The target is a DUF1858 domain-containing protein from the Terrabacteria group, a small domain whose sequence, possibly one part of a longer protein, is: MVTKDMLIADVLKLGNQEELAATLMGFGMHCLGCMLAHGETIEQAAQVHGLNPDEIVEALNKVIAK

The binder is an 89-residue miniprotein, and the first template is: SRFRRRAREVREVFDRRFGDSPEGEEASATIERIGEFDGSNRRLARILLRRSRMLLEFVEEMEDDEEIREMFRDFFEDAEEILERAANQ

Co-folded model of the target and the binder:
Amino acid sequence: MVTKDMLIADVLKLGNQEELAATLMGFGMHCLGCMLAHGETIEQAAQVHGLNPDEIVEALNKVIAK
Amino acid sequence: SRFRRRAREVREVFDRRFGDSPEGEEASATIERIGEFDGSNRRLARILLRRSRMLLEFVEEMEDDEEIREMFRDFFEDAEEILERAANQ
Repeated sequence: MVTKDMLIADVLKLGNQEELAATLMGFGMHCLGCMLAHGETIEQAAQVHGLNPDEIVEALNKVIAK
Repeated sequence: SRFRRRAREVREVFDRRFGDSPEGEEASATIERIGEFDGSNRRLARILLRRSRMLLEFVEEMEDDEEIREMFRDFFEDAEEILERAANQ
């Protein structure tokens, strides 16, 4: 299960990486493995984009549960 | 505010020069968020401060035009002062 305090890099290992990355990009988080987002949690990156991390986590867990 | 307007101008120049990649889009969002920063969110200030330092280093290395480098440098140095103050309160 994904939580908002998990590192994006760790989250991408929990299931199909392409689907998980596409989910995050759908929220507007485009550069997940680059220098800017490197070492950030879901919550931290969501704050940059003004997004609710709970919505993001819910969407990611749906992808993983498939 | 004047800082928010500066950030919008800096973002537009950044987009023109670097904006056609996922990294460029993320950087653009970061610049916009810095310009919108209201001074009260300590966690956000720390995130934006780290990103602002990375972006300045990127521009210093990748931008060949000194006037454009100076515009980014002036902006990010002012941004760092604001963000550092908020991060440490």

The site on the target has two parts. One is a loop running from G28 to A37 and on through H38 and E40, with two cysteines, C31 and C34, and the greasy residues M35 and L36. The other is a helix bearing E43, Q44, Q47, V48 and H49. The binder lays two of its own helices, helix 2 and helix 3, against this surface. Structures and outcomes alike are computed here, so every statement about binding is a prediction, not a measurement. Each trial changes the current template, and a substitution is carried forward only if it beats that template.

Problem: Trial 1 is R51K. On binder helix 3, R51 lies against target L36 and V48 and forms a salt bridge with target E40. Is predicted binding to the target preserved in the R51K variant?

Solution: No, it's reduced, and by a large margin; the template stays as it was. The model finds no placement for the variant that it trusts, so there are no new contacts to read. Lysine keeps the positive charge, so charge alone is probably not enough here; arginine's larger, flatter end group may matter.

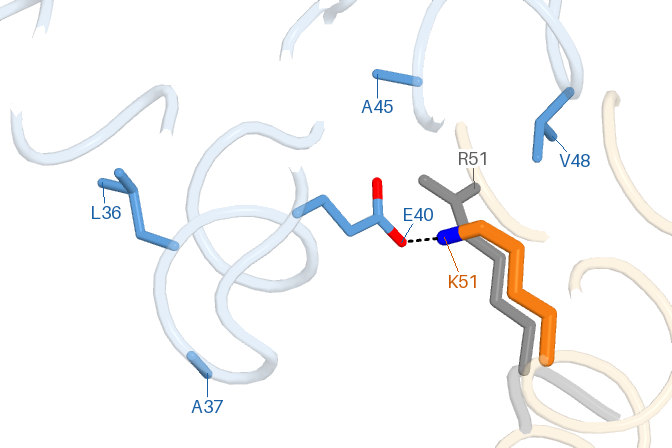
R51K, with the old arginine in gray, the new lysine in orange, and target residues L36, A37, E40, A45 and V48 in blue. In every panel, a dashed line is a polar contact in that particular model; the text follows the consensus of the predictions, so the two can differ.

Problem: Trial 2 is G35E, at the end of binder helix 2, where G35 has no lasting contact with the target. Any predicted binding penalty from G35E?

Solution: None, and no bonus either; the template is kept. E35 also stays clear of the target. Elsewhere, binder A29 gains contact with H49, while E23 loses C34 and I47 loses Q47. A position facing away from the target probably has little direct say in binding.

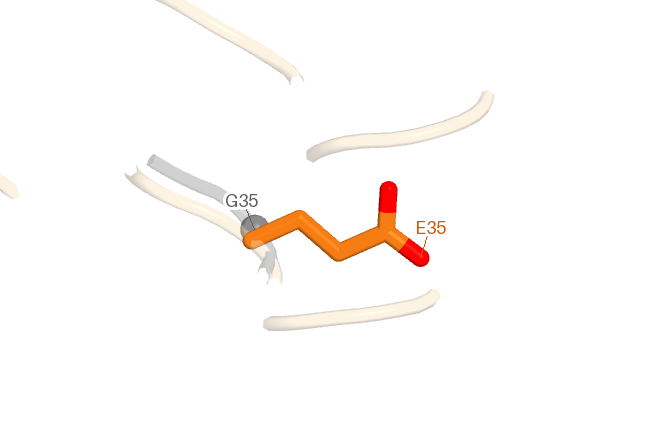
G35E, with no target residue close enough to be drawn.

Problem: Trial 3 is L44T. L44, on binder helix 3, rests against target Q47. Determine whether predicted binding rises after L44T.

Solution: No, it falls, and steeply, so leucine remains. The model offers no dependable arrangement for T44. Threonine is smaller and more polar, so a loss of greasy bulk is a plausible cause, though the missing pose leaves that unconfirmed.

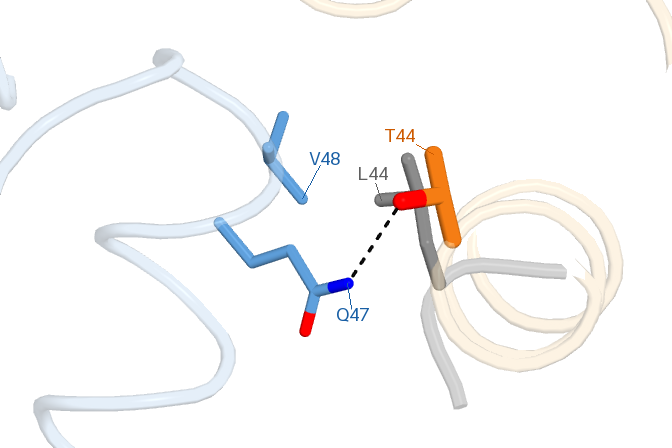
L44T, drawn with target residues Q47 and V48.

Problem: Trial 4 is E26H. On binder helix 2, the E26 side chain hydrogen-bonds to the backbone of target H30 and to H49, and also lies against L36. Estimate whether E26H improves, impairs, or maintains binding.

Solution: Likely impairs, by a wide margin; the template is unchanged. No trustworthy placement emerges for H26. Histidine lacks glutamate's negative charge, and next to two target histidines that is probably a poor exchange.

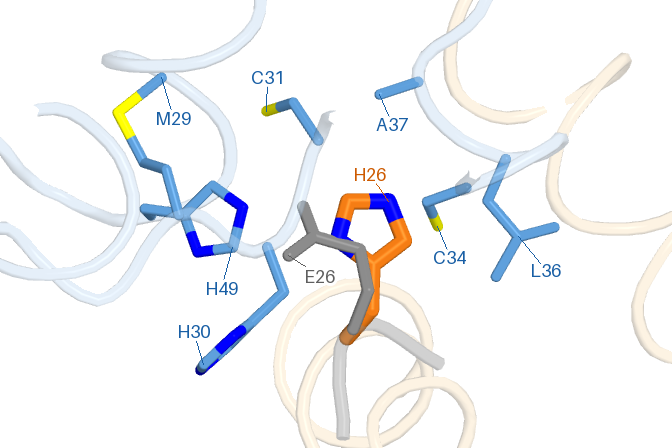
E26H, drawn with target residues M29, H30, C31, C34, L36, A37 and H49.

Problem: Trial 5 is E61N, further along binder helix 3, where E61 has no lasting contact with the target. Relative to the template, would E61N be expected to raise or lower binding?

Solution: Raise it, most likely. N61 becomes part of the template. The asparagine doesn't reach the target either, so the contacts don't explain the gain. The swap does remove one negative charge, but whether that is the cause remains open.

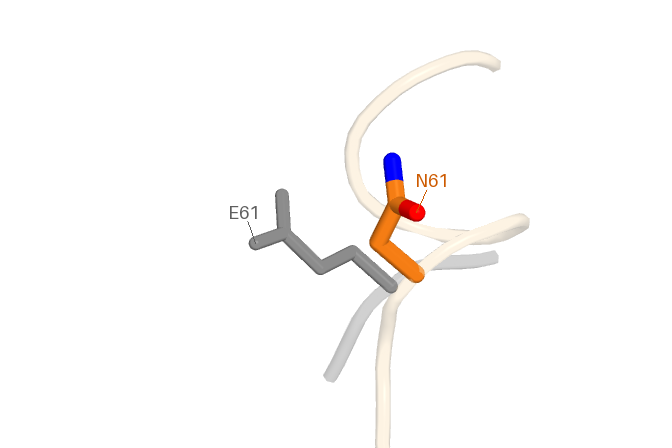
E61N, with no target residue close enough to be drawn.

Problem: Trial 6 is R51K again, now on the template carrying N61. R51 still lies against target L36 and V48 and pairs with E40. Is predicted binding preserved in this R51K variant?

Solution: No, it's again far weaker, and R51 stays. Once more the model can't settle on a reliable placement. The change at position 61 doesn't rescue lysine, which fits the idea that a positive charge by itself is insufficient.

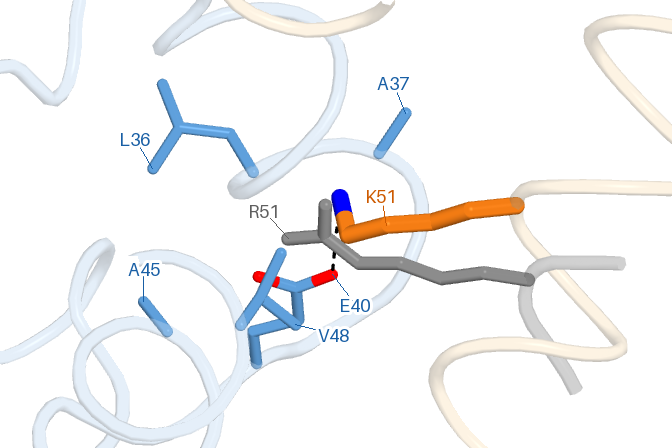
R51K on the N61 template, drawn with target residues L36, A37, E40, A45 and V48.

Problem: Trial 7 is R50K, next door on helix 3. R50 hydrogen-bonds to the backbone of target L36 and H38 and forms a salt bridge with E40. Any predicted binding penalty from R50K?

Solution: None, and no bonus; the arginine is retained. K50 keeps only the bond to the backbone of H38, and binder E23 loses its bond to the backbone of M35. The prediction holds level despite these losses, so R50's extra contacts probably contribute little.

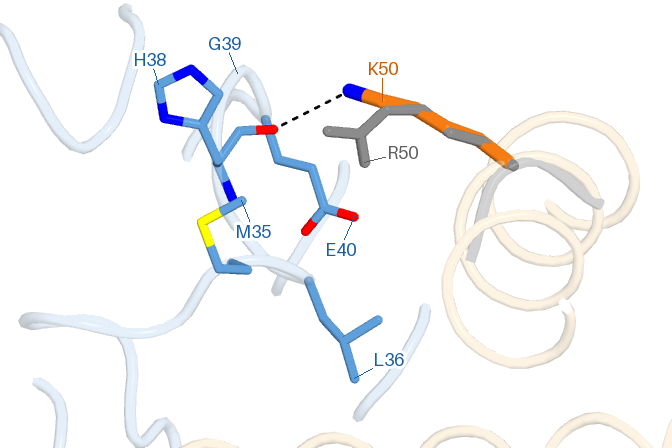
R50K, drawn with target residues M35, L36, H38, G39 and E40.

Problem: Trial 8 is A27G. A27, on binder helix 2, only grazes target L36. Determine whether predicted binding rises after A27G.

Solution: Yes, it rises, and G27 joins N61 in the template. G27 makes the same faint contact with L36, while binder P22 gains contact with C34. Losing a methyl group may let the helix sit slightly differently, but the contacts give only thin support for that.

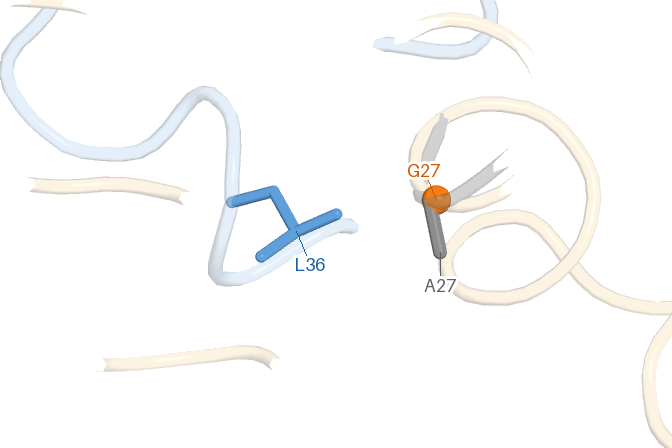
A27G, drawn with target residue L36.

Problem: Trial 9 is A29I, also on helix 2. A29 lightly meets target V48 and H49. Estimate whether A29I improves, impairs, or maintains binding.

Solution: Likely impairs, severely; alanine stays. I29 presses more fully on V48 and H49, but its neighbors rearrange. P22 trades C34 for C31, E26 trades H30 for C31, and R33 loses its bond to the backbone of Q47, though E25 gains one to H30. The bulkier side chain probably crowds this spot.

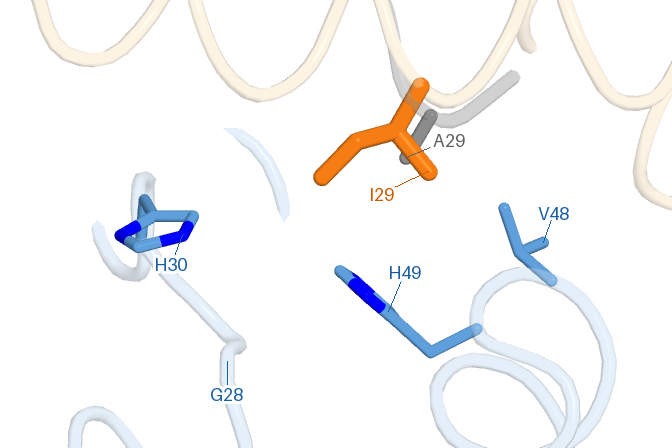
A29I, drawn with target residues G28, H30, V48 and H49.

Problem: Trial 10 is E25S. E25, on helix 2, sits against target H30. Relative to the template, would E25S be expected to raise or lower binding?

Solution: Neither; it would likely leave binding unchanged, and E25 is kept. S25 still touches H30. The shorter, uncharged side chain seems to serve about as well, so the negative charge here is probably not essential.

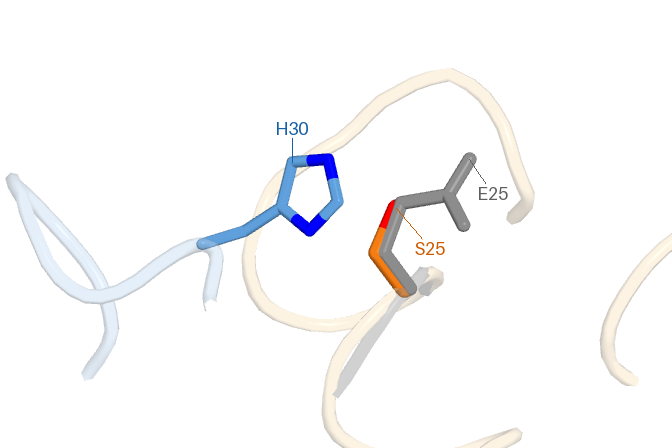
E25S, drawn with target residue H30.

Problem: Trial 11 is R43S. R43, near the start of helix 3, forms a salt bridge with target E43. Is predicted binding preserved in the R43S variant?

Solution: Yes, essentially preserved, though not improved, so the template stands. S43 gives up the salt bridge and just brushes Q47. That charge pair therefore probably adds little to the prediction.

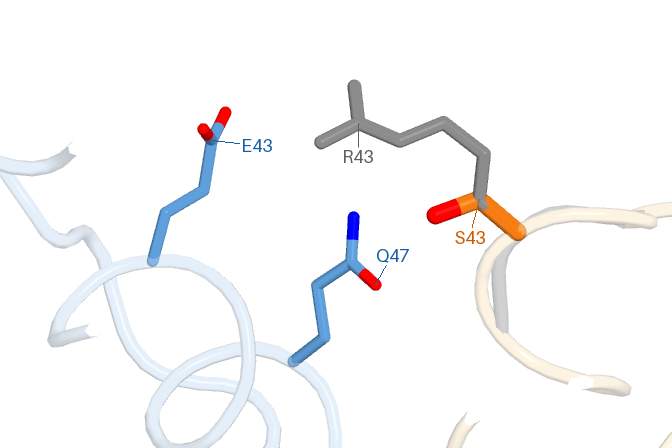
R43S, drawn with target residues E43 and Q47.

Problem: Trial 12 is R33K. R33, on helix 2, hydrogen-bonds to the backbone of target Q47 and lies along V48. Any predicted binding penalty from R33K?

Solution: None, and no bonus; arginine remains. K33 loses the bond but keeps V48, and binder R43 loses its salt bridge with E43. Contact with V48 may be the part that matters most here.

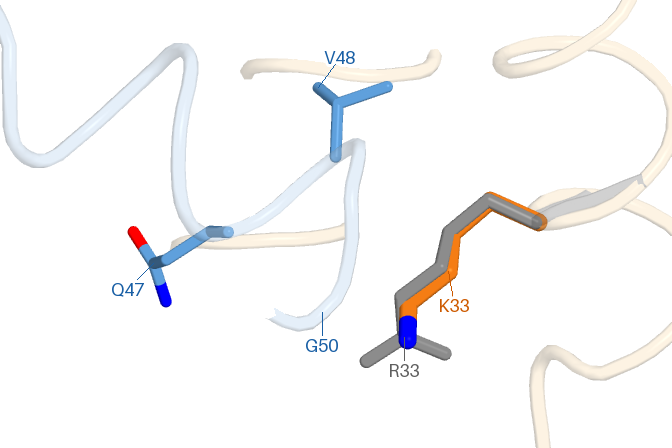
R33K, drawn with target residues Q47, V48 and G50.

Problem: Trial 13 is E26R, back at the glutamate that bonds to target H49 and the backbone of H30, and now also touches H30, C34 and L36. Determine whether predicted binding rises after E26R.

Solution: No, it falls sharply, and E26 stays. The model reaches no pose worth reading. Arginine is long and polar but reverses the charge, so, as with histidine, the missing negative charge is the likely problem.

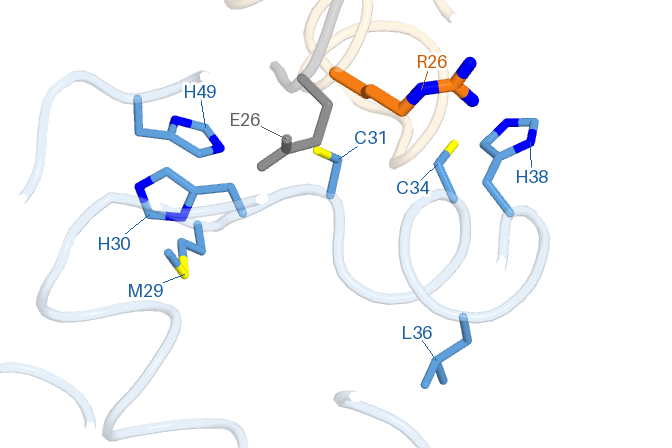
E26R, drawn with target residues M29, H30, C31, C34, L36, H38 and H49.

Problem: Trial 14 is P22Q. P22, at the start of helix 2, rests on target C34. Estimate whether P22Q improves, impairs, or maintains binding.

Solution: Likely impairs, so proline is kept. Q22 turns to H30 and L32 and hydrogen-bonds to the backbone of L32, but C34 is lost, as is the salt bridge between binder R43 and target E43. The compact, nonpolar proline probably suits the cysteine better than a flexible, polar side chain.

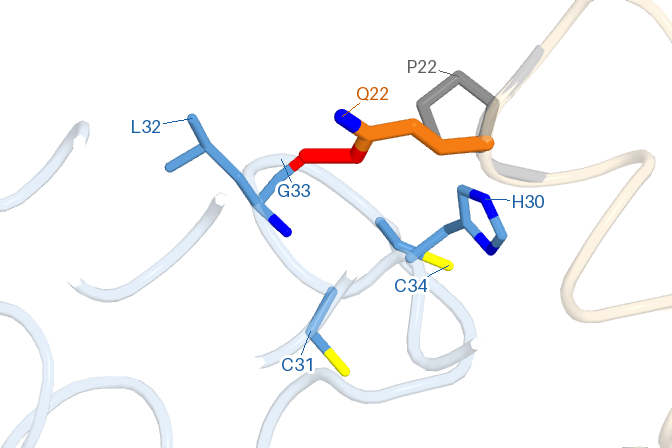
P22Q, drawn with target residues H30, C31, L32, G33 and C34.

Problem: Trial 15 is L48A. L48, on helix 3, has only slight contact with target V48. Relative to the template, would L48A be expected to raise or lower binding?

Solution: Neither; binding would likely stay the same, and leucine remains. A48 is too short to keep a lasting contact. So little was at stake that its loss probably costs little.

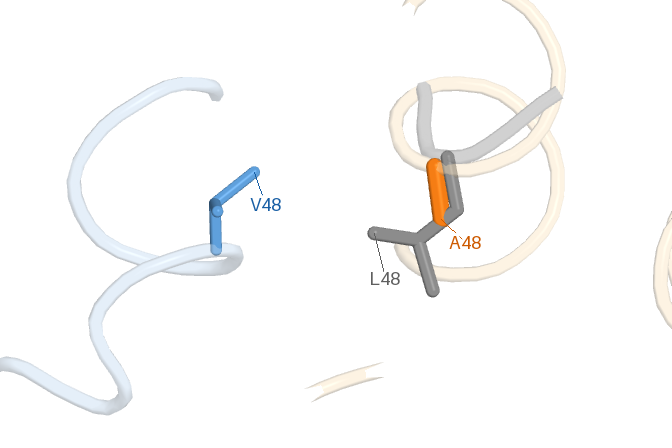
L48A, drawn with target residue V48.

Problem: Trial 16 is R33M, at the arginine that bonds to the backbone of target Q47 and covers V48. Is predicted binding preserved in the R33M variant?

Solution: Yes, essentially preserved; the template doesn't change. M33 still covers V48 without the bond to Q47. Lysine behaved alike, so neither the bond nor the charge seems indispensable, while a long side chain over V48 is common to all three.

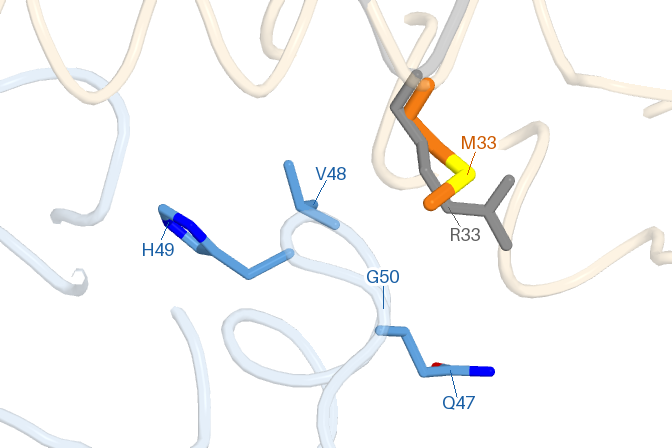
R33M, drawn with target residues Q47, V48, H49 and G50.

Problem: Trial 17 is R51Y, at the arginine that touches target L36 and V48 and pairs with E40. Any predicted binding penalty from R51Y?

Solution: Yes, a heavy penalty, and R51 stays. Again there is no pose to rely on. Tyrosine offers a broad ring but no positive charge, while lysine offered charge without the breadth; the site probably wants both.

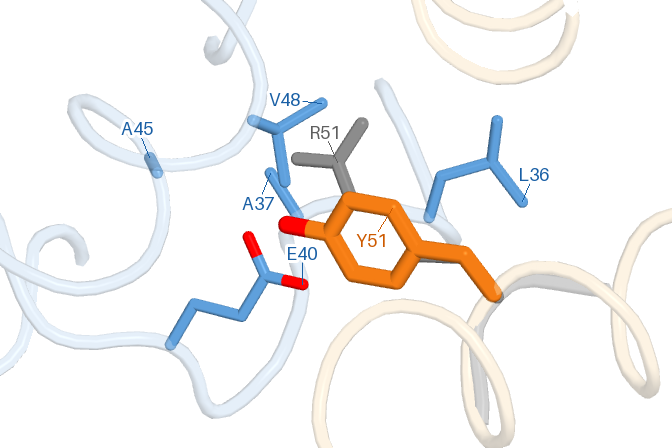
R51Y, laid onto the earlier design's pose and drawn with target residues L36, A37, E40, A45 and V48.

Problem: Trial 18 is M54K. M54, on helix 3, lies against target M35 and L36. Determine whether predicted binding rises after M54K.

Solution: Yes, it rises, and K54 enters the template beside N61 and G27. K54 hydrogen-bonds to the backbone of M35 and H38 and still touches L36. Binder F58 gains M35, while R50 loses its bonds to the backbone of L36 and H38. Lysine probably helps by adding polar bonds while its carbon chain keeps a greasy contact.

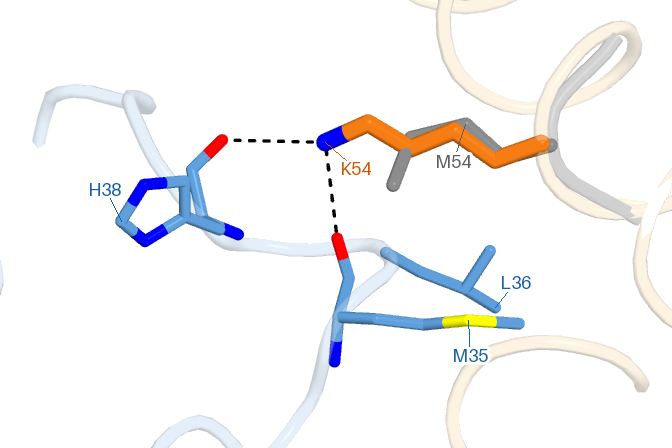
M54K, drawn with target residues M35, L36 and H38.

Problem: Trial 19 is A29I once more, now with K54 present. A29 still only skims target V48 and H49. Estimate whether A29I improves, impairs, or maintains binding.

Solution: Likely impairs, plainly though less drastically than before, so A29 is retained. I29 gains no firmer hold on V48 or H49. Binder E23 swaps M35, including the bond to its backbone, for C34, and E26 loses L36. Extra bulk again seems to disturb the neighbors.

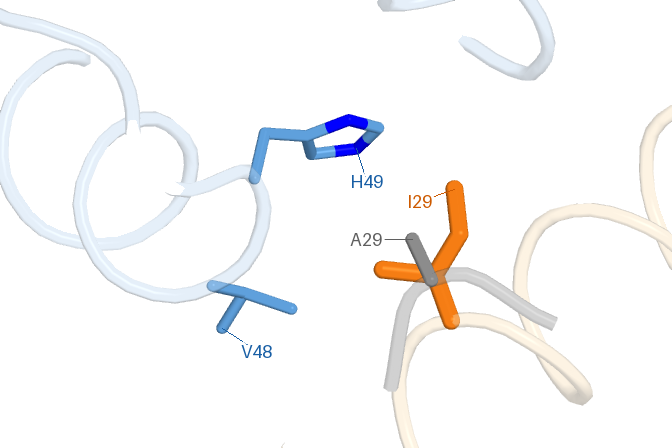
A29I on the K54 template, drawn with target residues V48 and H49.

The overall best is the template carrying E61N/A27G/M54K, predicted to bind far better than the starting design: SRFRRRAREVREVFDRRFGDSPEGEEGSATIERIGEFDGSNRRLARILLRRSRKLLEFVENMEDDEEIREMFRDFFEDAEEILERAANQ

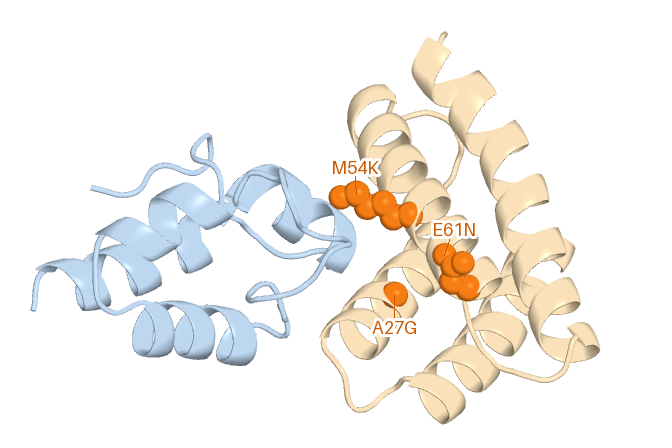
The whole complex, with the target in pale blue, the binder in pale orange, and the side chains that differ from the start as orange spheres.

What, then, does this target want from a binder? The predictions favor a negatively charged E26 facing H30 and H49, since neither histidine nor arginine can replace it. They favor arginine at 51, against L36, V48 and E40, where lysine and tyrosine both fail. They favor leucine over threonine at 44, beside Q47, and proline over glutamine at 22, beside C34.

At position 54, a long side chain that is greasy along its length and charged at its tip looks best, reaching the loop's backbone while touching L36. Position 29 should stay small, because isoleucine is predicted to hurt on two templates. Position 33 is more forgiving: arginine, lysine and methionine all cover V48 and score alike in prediction. Single changes at 25, 43, 48 and 50 are also tolerated, though nothing shows that they could be combined safely.

The gains from G27 and N61 are worth keeping, but their contacts barely explain them, so they make weak general rules. The main things to avoid are losing the negative charge at 26, replacing the arginine at 51, and adding bulk at 29.